# Nanobody design review for Aliivibrio fischeri VF_1616

The starting design is a 116-residue nanobody (VHH) with no reliably predicted position on its target, the UPF0319 protein VF_1616 of Aliivibrio fischeri.

Target sequence: AIQLTVPDEVELILVDNQEVKLESSFFSTTSTLDLENGKHQIVFRYNPVFKQGKDNIIVSSDIIVSTFSAEDKEISFKFPTYNSPEKAKAFNRDLNWELIDKNNNSIPFAQSQLIYNGMQVGRNIQFEVAKFNTTEHPAAFKEGMVTVTHKEIKNEQGDNTAEQMLHYWYEKADQATKERFLKSITNK

Starting nanobody: QLQLVESGGGLVQAGGSMRLSCAASGTIYPGLMGWHRQAPGKQRELVAKIQYSNPYYDDSVKGRFTISRDNTKNTVYLQMNSLKVEDTAVYYCAARGPGPGSEAYWGQGTQVTVSS

Co-folded model of the target and the binder:
Amino acid sequence: AIQLTVPDEVELILVDNQEVKLESSFFSTTSTLDLENGKHQIVFRYNPVFKQGKDNIIVSSDIIVSTFSAEDKEISFKFPTYNSPEKAKAFNRDLNWELIDKNNNSIPFAQSQLIYNGMQVGRNIQFEVAKFNTTEHPAAFKEGMVTVTHKEIKNEQGDNTAEQMLHYWYEKADQATKERFLKSITNK
Amino acid sequence: QLQLVESGGGLVQAGGSMRLSCAASGTIYPGLMGWHRQAPGKQRELVAKIQYSNPYYDDSVKGRFTISRDNTKNTVYLQMNSLKVEDTAVYYCAARGPGPGSEAYWGQGTQVTVSS
Repeated sequence: AIQLTVPDEVELILVDNQEVKLESSFFSTTSTLDLENGKHQIVFRYNPVFKQGKDNIIVSSDIIVSTFSAEDKEISFKFPTYNSPEKAKAFNRDLNWELIDKNNNSIPFAQSQLIYNGMQVGRNIQFEVAKFNTTEHPAAFKEGMVTVTHKEIKNEQGDNTAEQMLHYWYEKADQATKERFLKSITNK
Repeated sequence: QLQLVESGGGLVQAGGSMRLSCAASGTIYPGLMGWHRQAPGKQRELVAKIQYSNPYYDDSVKGRFTISRDNTKNTVYLQMNSLKVEDTAVYYCAARGPGPGSEAYWGQGTQVTVSS
């Protein structure tokens, strides 16, 4: 299993295209998420805070999409140190954060940003990520995707949507998965 | 460290509205802020909490209460609508800094009394 430690500066929004239910507590300072071994996509915002006079200034990042693979790791985030709000604005350009294990070794990942030019109110991050995941970007997450587009259906096999999706996903599965699936439906 | 000052409590008739405010000051950024309440003879219970712009509500107040936060002033608000006699309690502001080892800080409390 993977244990992901999420610091307060990280606003974790989605994991594997599902909304996160990780709640902060007044009585517990540890925020962790347990994940199965393998490939995962996290979607988050980084919110560094600075004191400016009597006020606090939060320099929020754009939404970051990151995909990584790991097995039996304790993983945490590492962000650059910024001495000012102005310097922290460079984070959206540089994207120079890391995922690290308990030994401070880097975990490889792919990443991208979701840029939204409209109003933040009413923004649907889950929809944006689902659209992003249809692309060929290295950070796109294909696992758990159930939407079939007309561009990805090579021929129209099946009389209804459910049958068409069965044909589509079967043809995309690797041979071991196909064999397990066929065994499960023919021997029962 | 962190000081919390509540304001806005008082007496209101059932069905009425009231807004509570809590200002945080000190050297610690209050990453999590919220409200608990304690009615006579009952244990202190969570009412609402907010981190960034992500609110959470106890089921007993969902749809009636709204928590909001001004991150630049470290001030949290609780808008209480459609008040019921059972909402009568001392309301305590709470805040916690970020990261491991952080402790919760509490205000002195403000009385909310809802009369029938």

All structures and binding changes here are computed, and none is measured. Residues are numbered sequentially along each chain, without an antibody numbering scheme. Each variant is made from the running best and compared with it.

## T27→E + Y52→N

Predicted affinity is lower than for the starting design. CDR1 gains a negative charge and CDR2 trades an aromatic ring for a small amide. Neither design has a settled pose, so contacts cannot explain the difference.

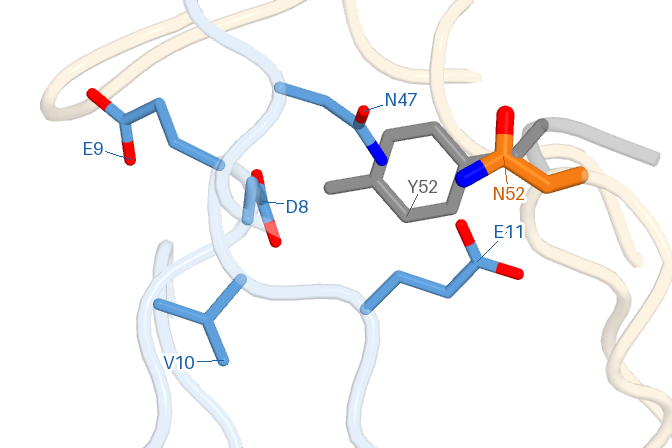
Y52→N with target residues D8 to E11 and N47, showing the old side chain in gray, the new one in orange and the target in blue. Each close-up shows one of several predicted models, with close polar atoms joined by dashes; the text goes by what most predictions agree on, which may be fewer bonds.

## R96→N + P98→Y

The calculation disfavors this pair, and the starting design remains the running best. CDR3 loses a positive charge and exchanges a rigid proline for an aromatic residue, but its placement remains too uncertain to interpret.

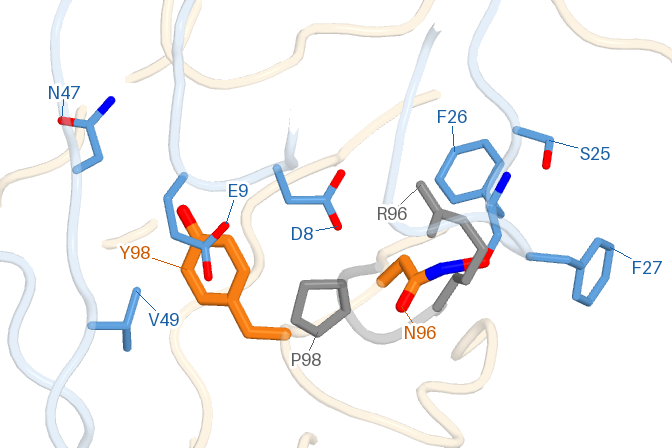
R96→N + P98→Y with target residues including D8, E9, F26 and V49.

## G31→F + P98→L

These mutations are predicted to improve binding, and the variant becomes the running best. The nanobody now has a defined pose, in which its CDR3 residue L98 rests against target D8, E9 and V49, while F31 in CDR1 only grazes target N56. Leucine plausibly suits the valine and the aliphatic parts of the two acidic side chains. Replacing glycine and proline also changes loop flexibility, so neither mutation can take sole credit.

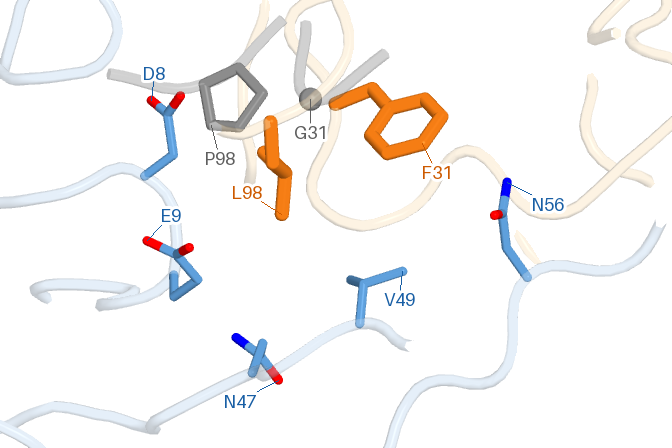
G31→F + P98→L with target D8, E9, N47, V49 and N56.

## F31→S + Q51→L

Predicted affinity is far lower, and the pose becomes uncertain. In the running best, CDR2 residue Q51 hydrogen-bonds to target D8 and S24, which a leucine side chain cannot do. Losing those bonds may matter, as may removing the ring at binder position 31.

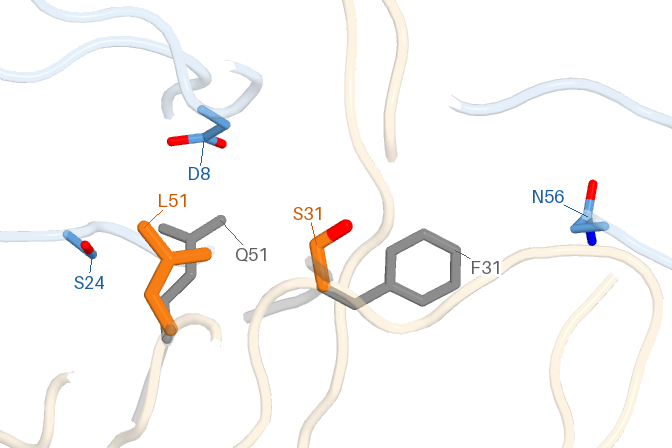
F31→S + Q51→L with target D8, S24 and N56.

## Q51→Y + R96→N

This combination is computed to be strongly unfavorable and leaves no dependable pose. Binder R96 in CDR3 otherwise forms a salt bridge with target D8, bonds to the S25 backbone and lies against F26 and T29. Asparagine lacks its charge and reach, and tyrosine may not fit where binder Q51 sits. Both of these polar partners of target D8 change at once.

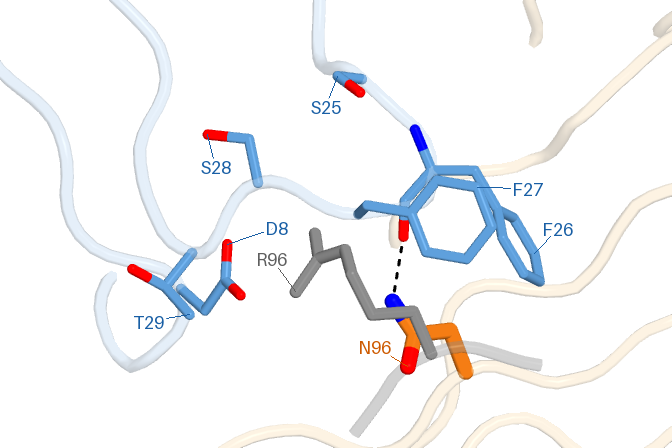
R96→N with target D8 and the loop from S25 to T29.

## L32→H + G99→N

The pair is predicted to impair binding. In CDR1, L32 covers target S24, S25 and F26; histidine keeps only F26 of these and adds a hydrogen bond to D8. N99 in CDR3 makes only glancing contact. Binder K49 trades its salt bridge with target E23 for hydrogen bonds to S24 and S25, while binder Q51 loses its bond to target S24. The new polar contacts apparently fail to repay the losses.

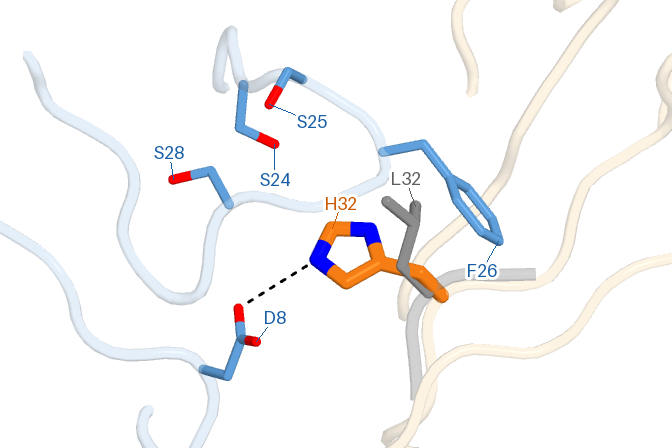
L32→H with target D8, S24, S25, F26 and S28.

## N54→L + G99→Y

Predicted affinity is slightly lower. Binder Y99 reaches target V49 and N56, where glycine only brushes D8 and T29, and position 54 in CDR2 stays at the fringe near target V20 and L22. Contacts also change in CDR1, where Y29 moves from target E11 to I58. Such rearrangements may offset the added aromatic surface.

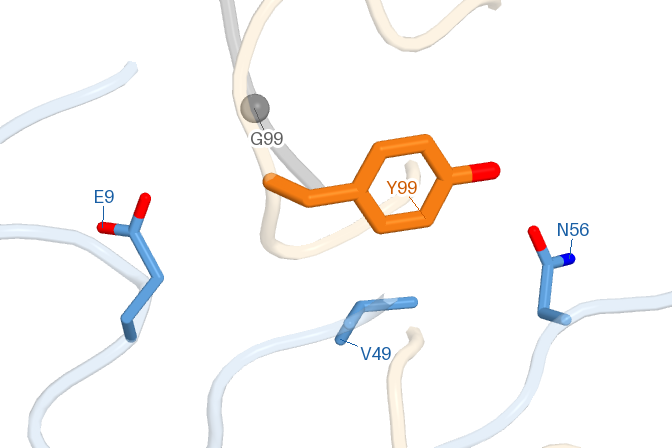
G99→Y with target E9, V49 and N56, the earlier binder overlaid on the new pose.

## L32→T + R96→L

Predicted affinity is essentially unchanged, and the variant is not kept. Binder T32 retains contact with target F26. Binder L96 gives up the salt bridge to target D8 but lies against F26 and F27, and binder K49 gains hydrogen bonds to target S24 and S25. These contacts may compensate, so the salt bridge is not indispensable in this setting.

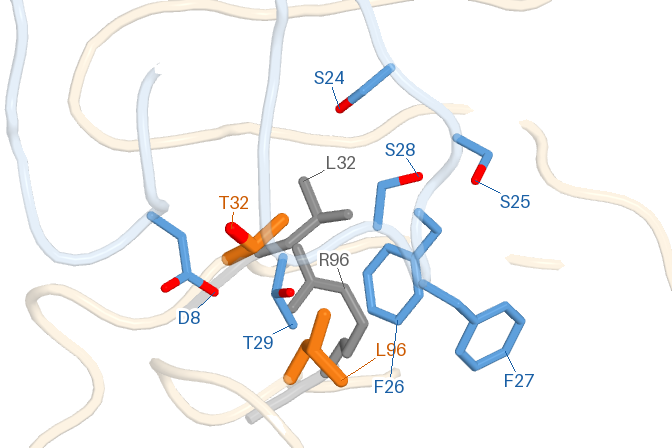
L32→T + R96→L with target D8 and the loop from S24 to T29.

## Q51→N + Y52→K

The calculation strongly disfavors these CDR2 mutations and no longer places the nanobody reliably. Binder Y52 normally bonds to the backbone of target D8 and leans on E11. Lysine might seem suited to this acidic patch, but it lacks the flat ring. The shorter N51 may also fail to span target D8 and S24 as glutamine does.

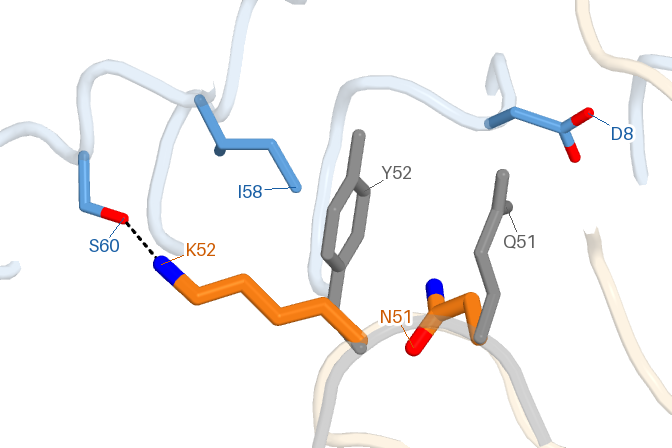
Q51→N + Y52→K with target D8, I58 and S60, the earlier binder overlaid on the new pose.

## N54→I + R96→I

Binding is predicted to be severely impaired, with no settled pose. Binder N54 has only marginal contacts, whereas R96 links target D8 to the loop around F26. Since leucine at 96 is tolerated alongside T32, charge loss alone is an incomplete explanation. Isoleucine's branching near the backbone may be awkward at either position.

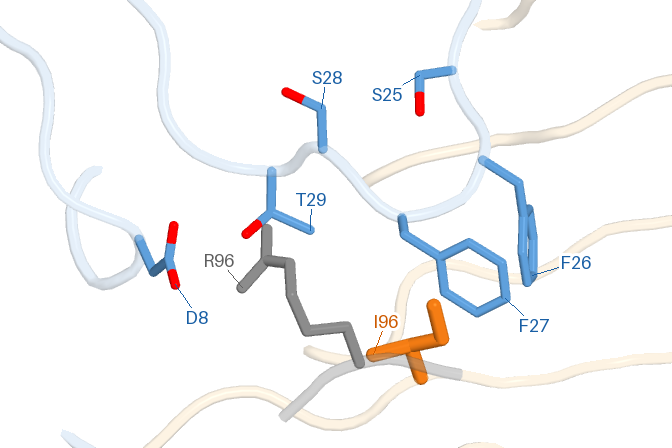
R96→I with target D8 and residues S25 to T29.

## P55→T + G97→V

This variant is computed to be favorable and becomes the running best, retaining F31 and L98. In CDR3, a light contact of G97 with target D8 gives way to light contacts of valine with V49 and N56. Position 55 in CDR2 has no persistent contact before or after.

The benefit may therefore come through loop shape. Binder P30, Y52 and R96 gain contacts with target N47, V10 and F27, respectively, although binder L32 leaves target S24 and S25 and binder K49 loses its salt bridge.

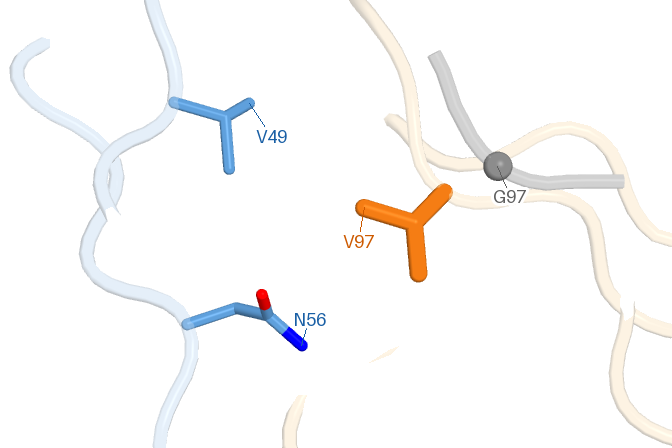
G97→V with target V49 and N56.

## I28→D + P100→L

Predicted affinity is far higher, and both mutations join the running best. Their own contacts do not explain the gain: D28 in CDR1 only skims target N56, and L100 in CDR3 loses proline's faint contact with target E9.

The pose shifts, however. Binder F31 now meets target D8, binder L98 extends to target I58, and binder S102 meets target F27, while Y29 and P30 in CDR1 lose contacts. Removing a proline and making a hydrophobic position polar may let the loops settle differently.

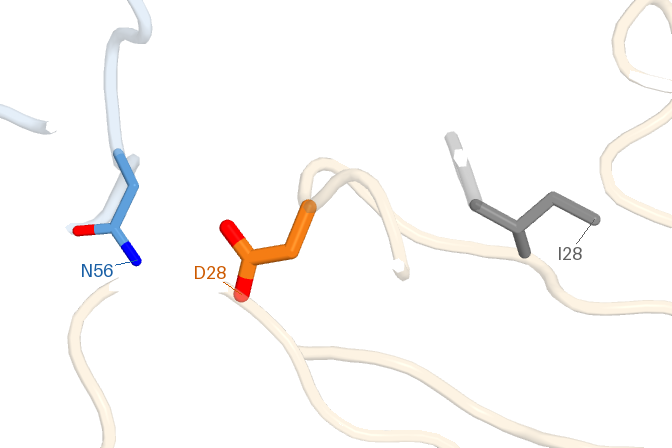
I28→D with target N56, the earlier binder overlaid on the new pose.

## L32→Y + S102→L

These larger side chains are strongly disfavored by the calculation. Binder Y32 still touches target F26, and L102 in CDR3 spreads from target F27 onto S28 and T29. However, binder K49 and R96 lose their hydrogen bonds to the target backbone at S24 and F26. The added bulk may keep this target loop from seating closely.

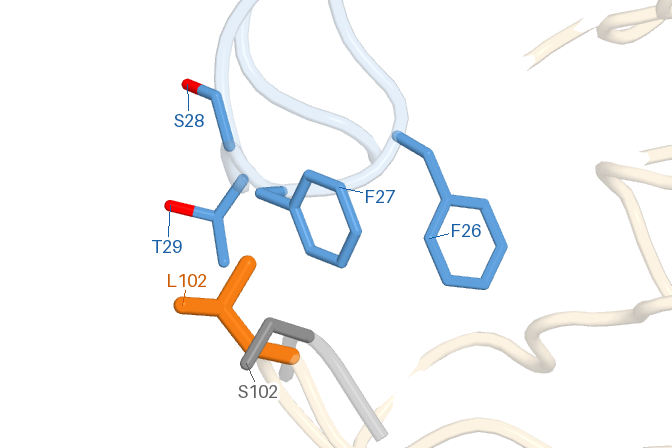
S102→L with target F26, F27, S28 and T29.

## L32→V + L98→P

Predicted affinity is much lower. Binder V32 keeps the contact with target F26, but restoring proline at 98 reduces leucine's packing across target D8, E9, V49 and I58 to a faint touch on V49. That loss is the likelier cause. New contacts, including a salt bridge from binder D28 to target K51, do not make up the difference.

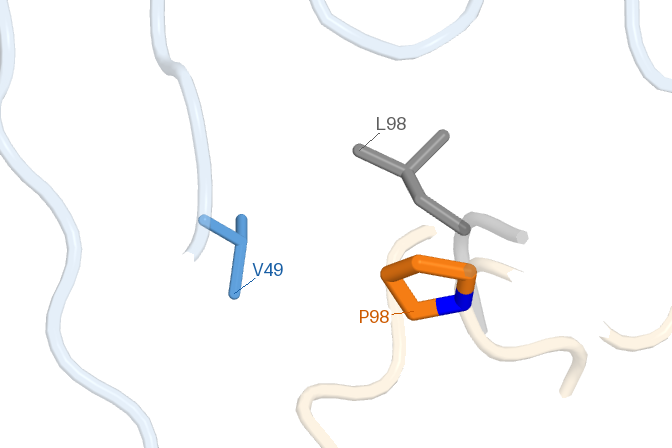
L98→P with target V49, the earlier binder overlaid on the new pose.

## D28→I + T55→P

Restoring these two starting residues is predicted to impair binding. Neither holds a steady target contact, yet binder F31 loses target D8, and binder L98 loses target E9 and V49. This suggests that at least one of the two positions helps arrange the interface indirectly.

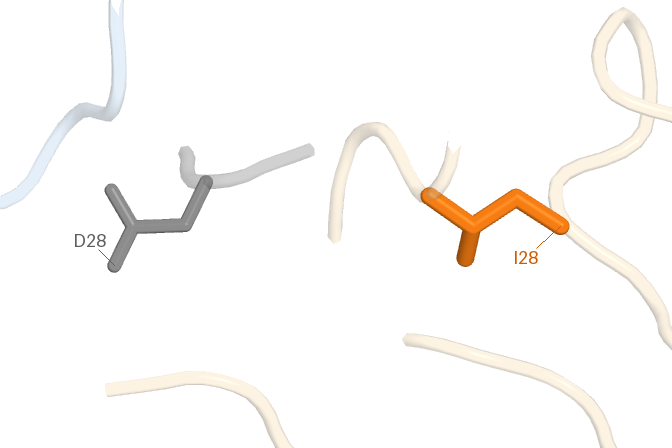
D28→I, the earlier binder overlaid on the new pose, with no target residue near enough to draw.

## M33→L + K49→I

The pair is computed to be unfavorable. Position 33 in CDR1 grazes target F26 with either side chain. In CDR2, I49 preserves lysine's contact with target F26 but cannot make its hydrogen bonds to the side chain and backbone of S24. Binder R96, S102 and A104 also lose target F27, so the lysine may help position that whole loop.

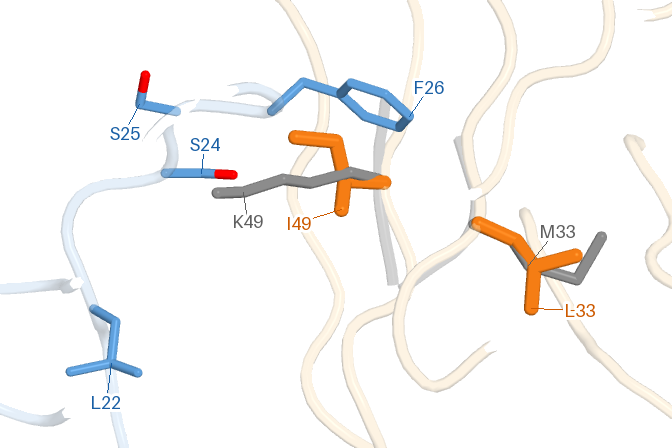
M33→L + K49→I with target L22, S24, S25 and F26.

## R96→L + A104→F

The calculation strongly disfavors this more hydrophobic CDR3. Both new side chains contact target F26, F27 and Y168, but the pose shifts. Arginine's salt bridge and backbone hydrogen bonds disappear, binder K49 releases target S24, and binder L98 leaves target I58. Given the earlier tolerance of L96, the bulky F104 or a greater reliance on arginine in this running best may be responsible.

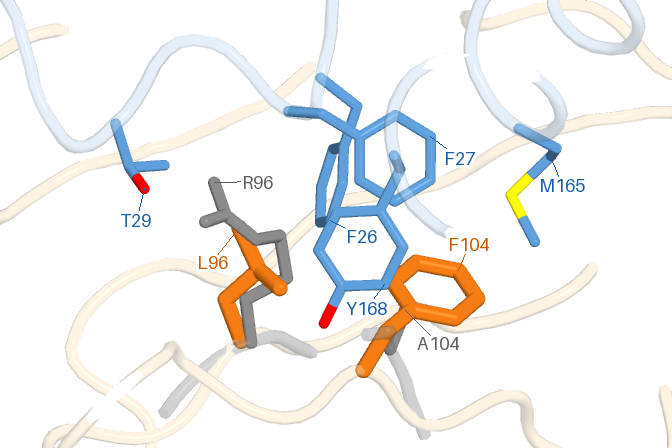
R96→L + A104→F with target F26, F27, T29, M165 and Y168, the earlier binder overlaid on the new pose.

## F31→R + A94→M

Predicted affinity is far lower, and the pose is no longer defined. Binder F31 lies against target D8, so arginine offers a complementary charge, but at the cost of the ring. A94 in CDR3 already touches target F26, and methionine may crowd it. Either mutation could account for the result.

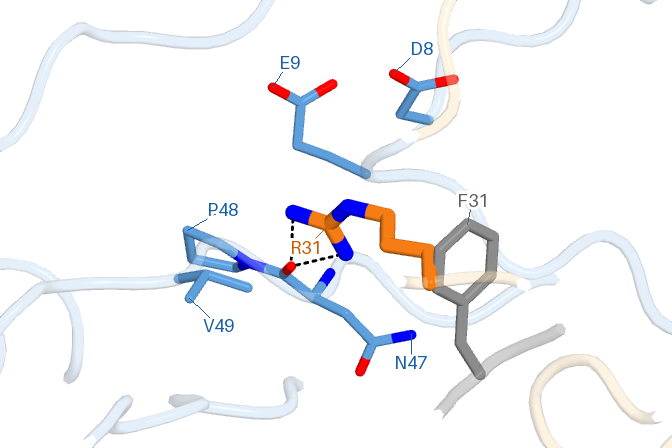
F31→R with target D8, E9, N47, P48 and V49.

## I28→D + G31→F + P55→T + G97→V + P98→L + P100→L

The overall best design carries these six mutations. Its interface is confidently modelled, and its predicted affinity is far higher than that of the starting nanobody.

Final sequence: QLQLVESGGGLVQAGGSMRLSCAASGTDYPFLMGWHRQAPGKQRELVAKIQYSNTYYDDSVKGRFTISRDNTKNTVYLQMNSLKVEDTAVYYCAARVLGLGSEAYWGQGTQVTVSS

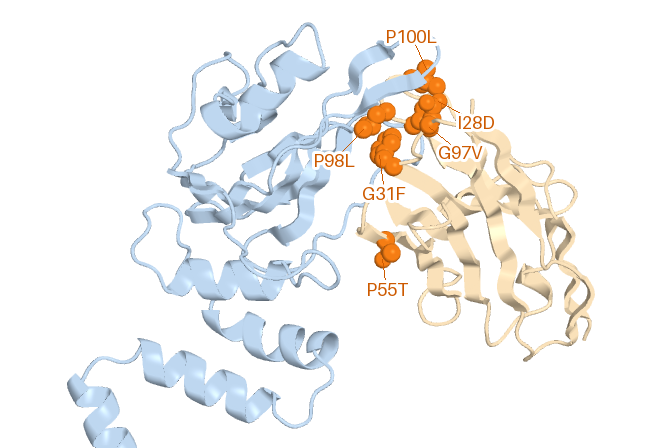
The final complex, with the target in pale blue, the binder in pale orange and side chains that differ from the start as orange spheres.

## What this target wants from a binder

The predictions favor a close fit around target F26 and F27. Binder L32, H36, K49, A94 and R96 surround the first ring, while binder R96, S102, A104 and W106 meet the second. Long, positively charged side chains suit binder positions 49 and 96, where they combine this packing with hydrogen bonds to the target loop and, for R96, a salt bridge to target D8.

On the neighboring surface, the predictions favor leucine at binder position 98, spanning target D8, E9, V49 and I58, and aromatic rings at binder positions 31 and 52 beside target D8 and E11. Binder T27, Y29 and N54 add contacts with target D55, I58 and V20, respectively. Binder D28, T55, V97 and L100 belong to favored pairs despite making little contact, possibly because they shape the loops.

The calculation disfavors variants that add bulk at binder positions 94, 102 or 104, remove the amine of K49, restore proline at 98, or replace F31, Q51 or Y52. Because mutations come in pairs, each single-position preference is an inference. Across these variants, extra hydrophobic contact is not predicted to help when it costs hydrogen bonds to the target loop from S24 to S28.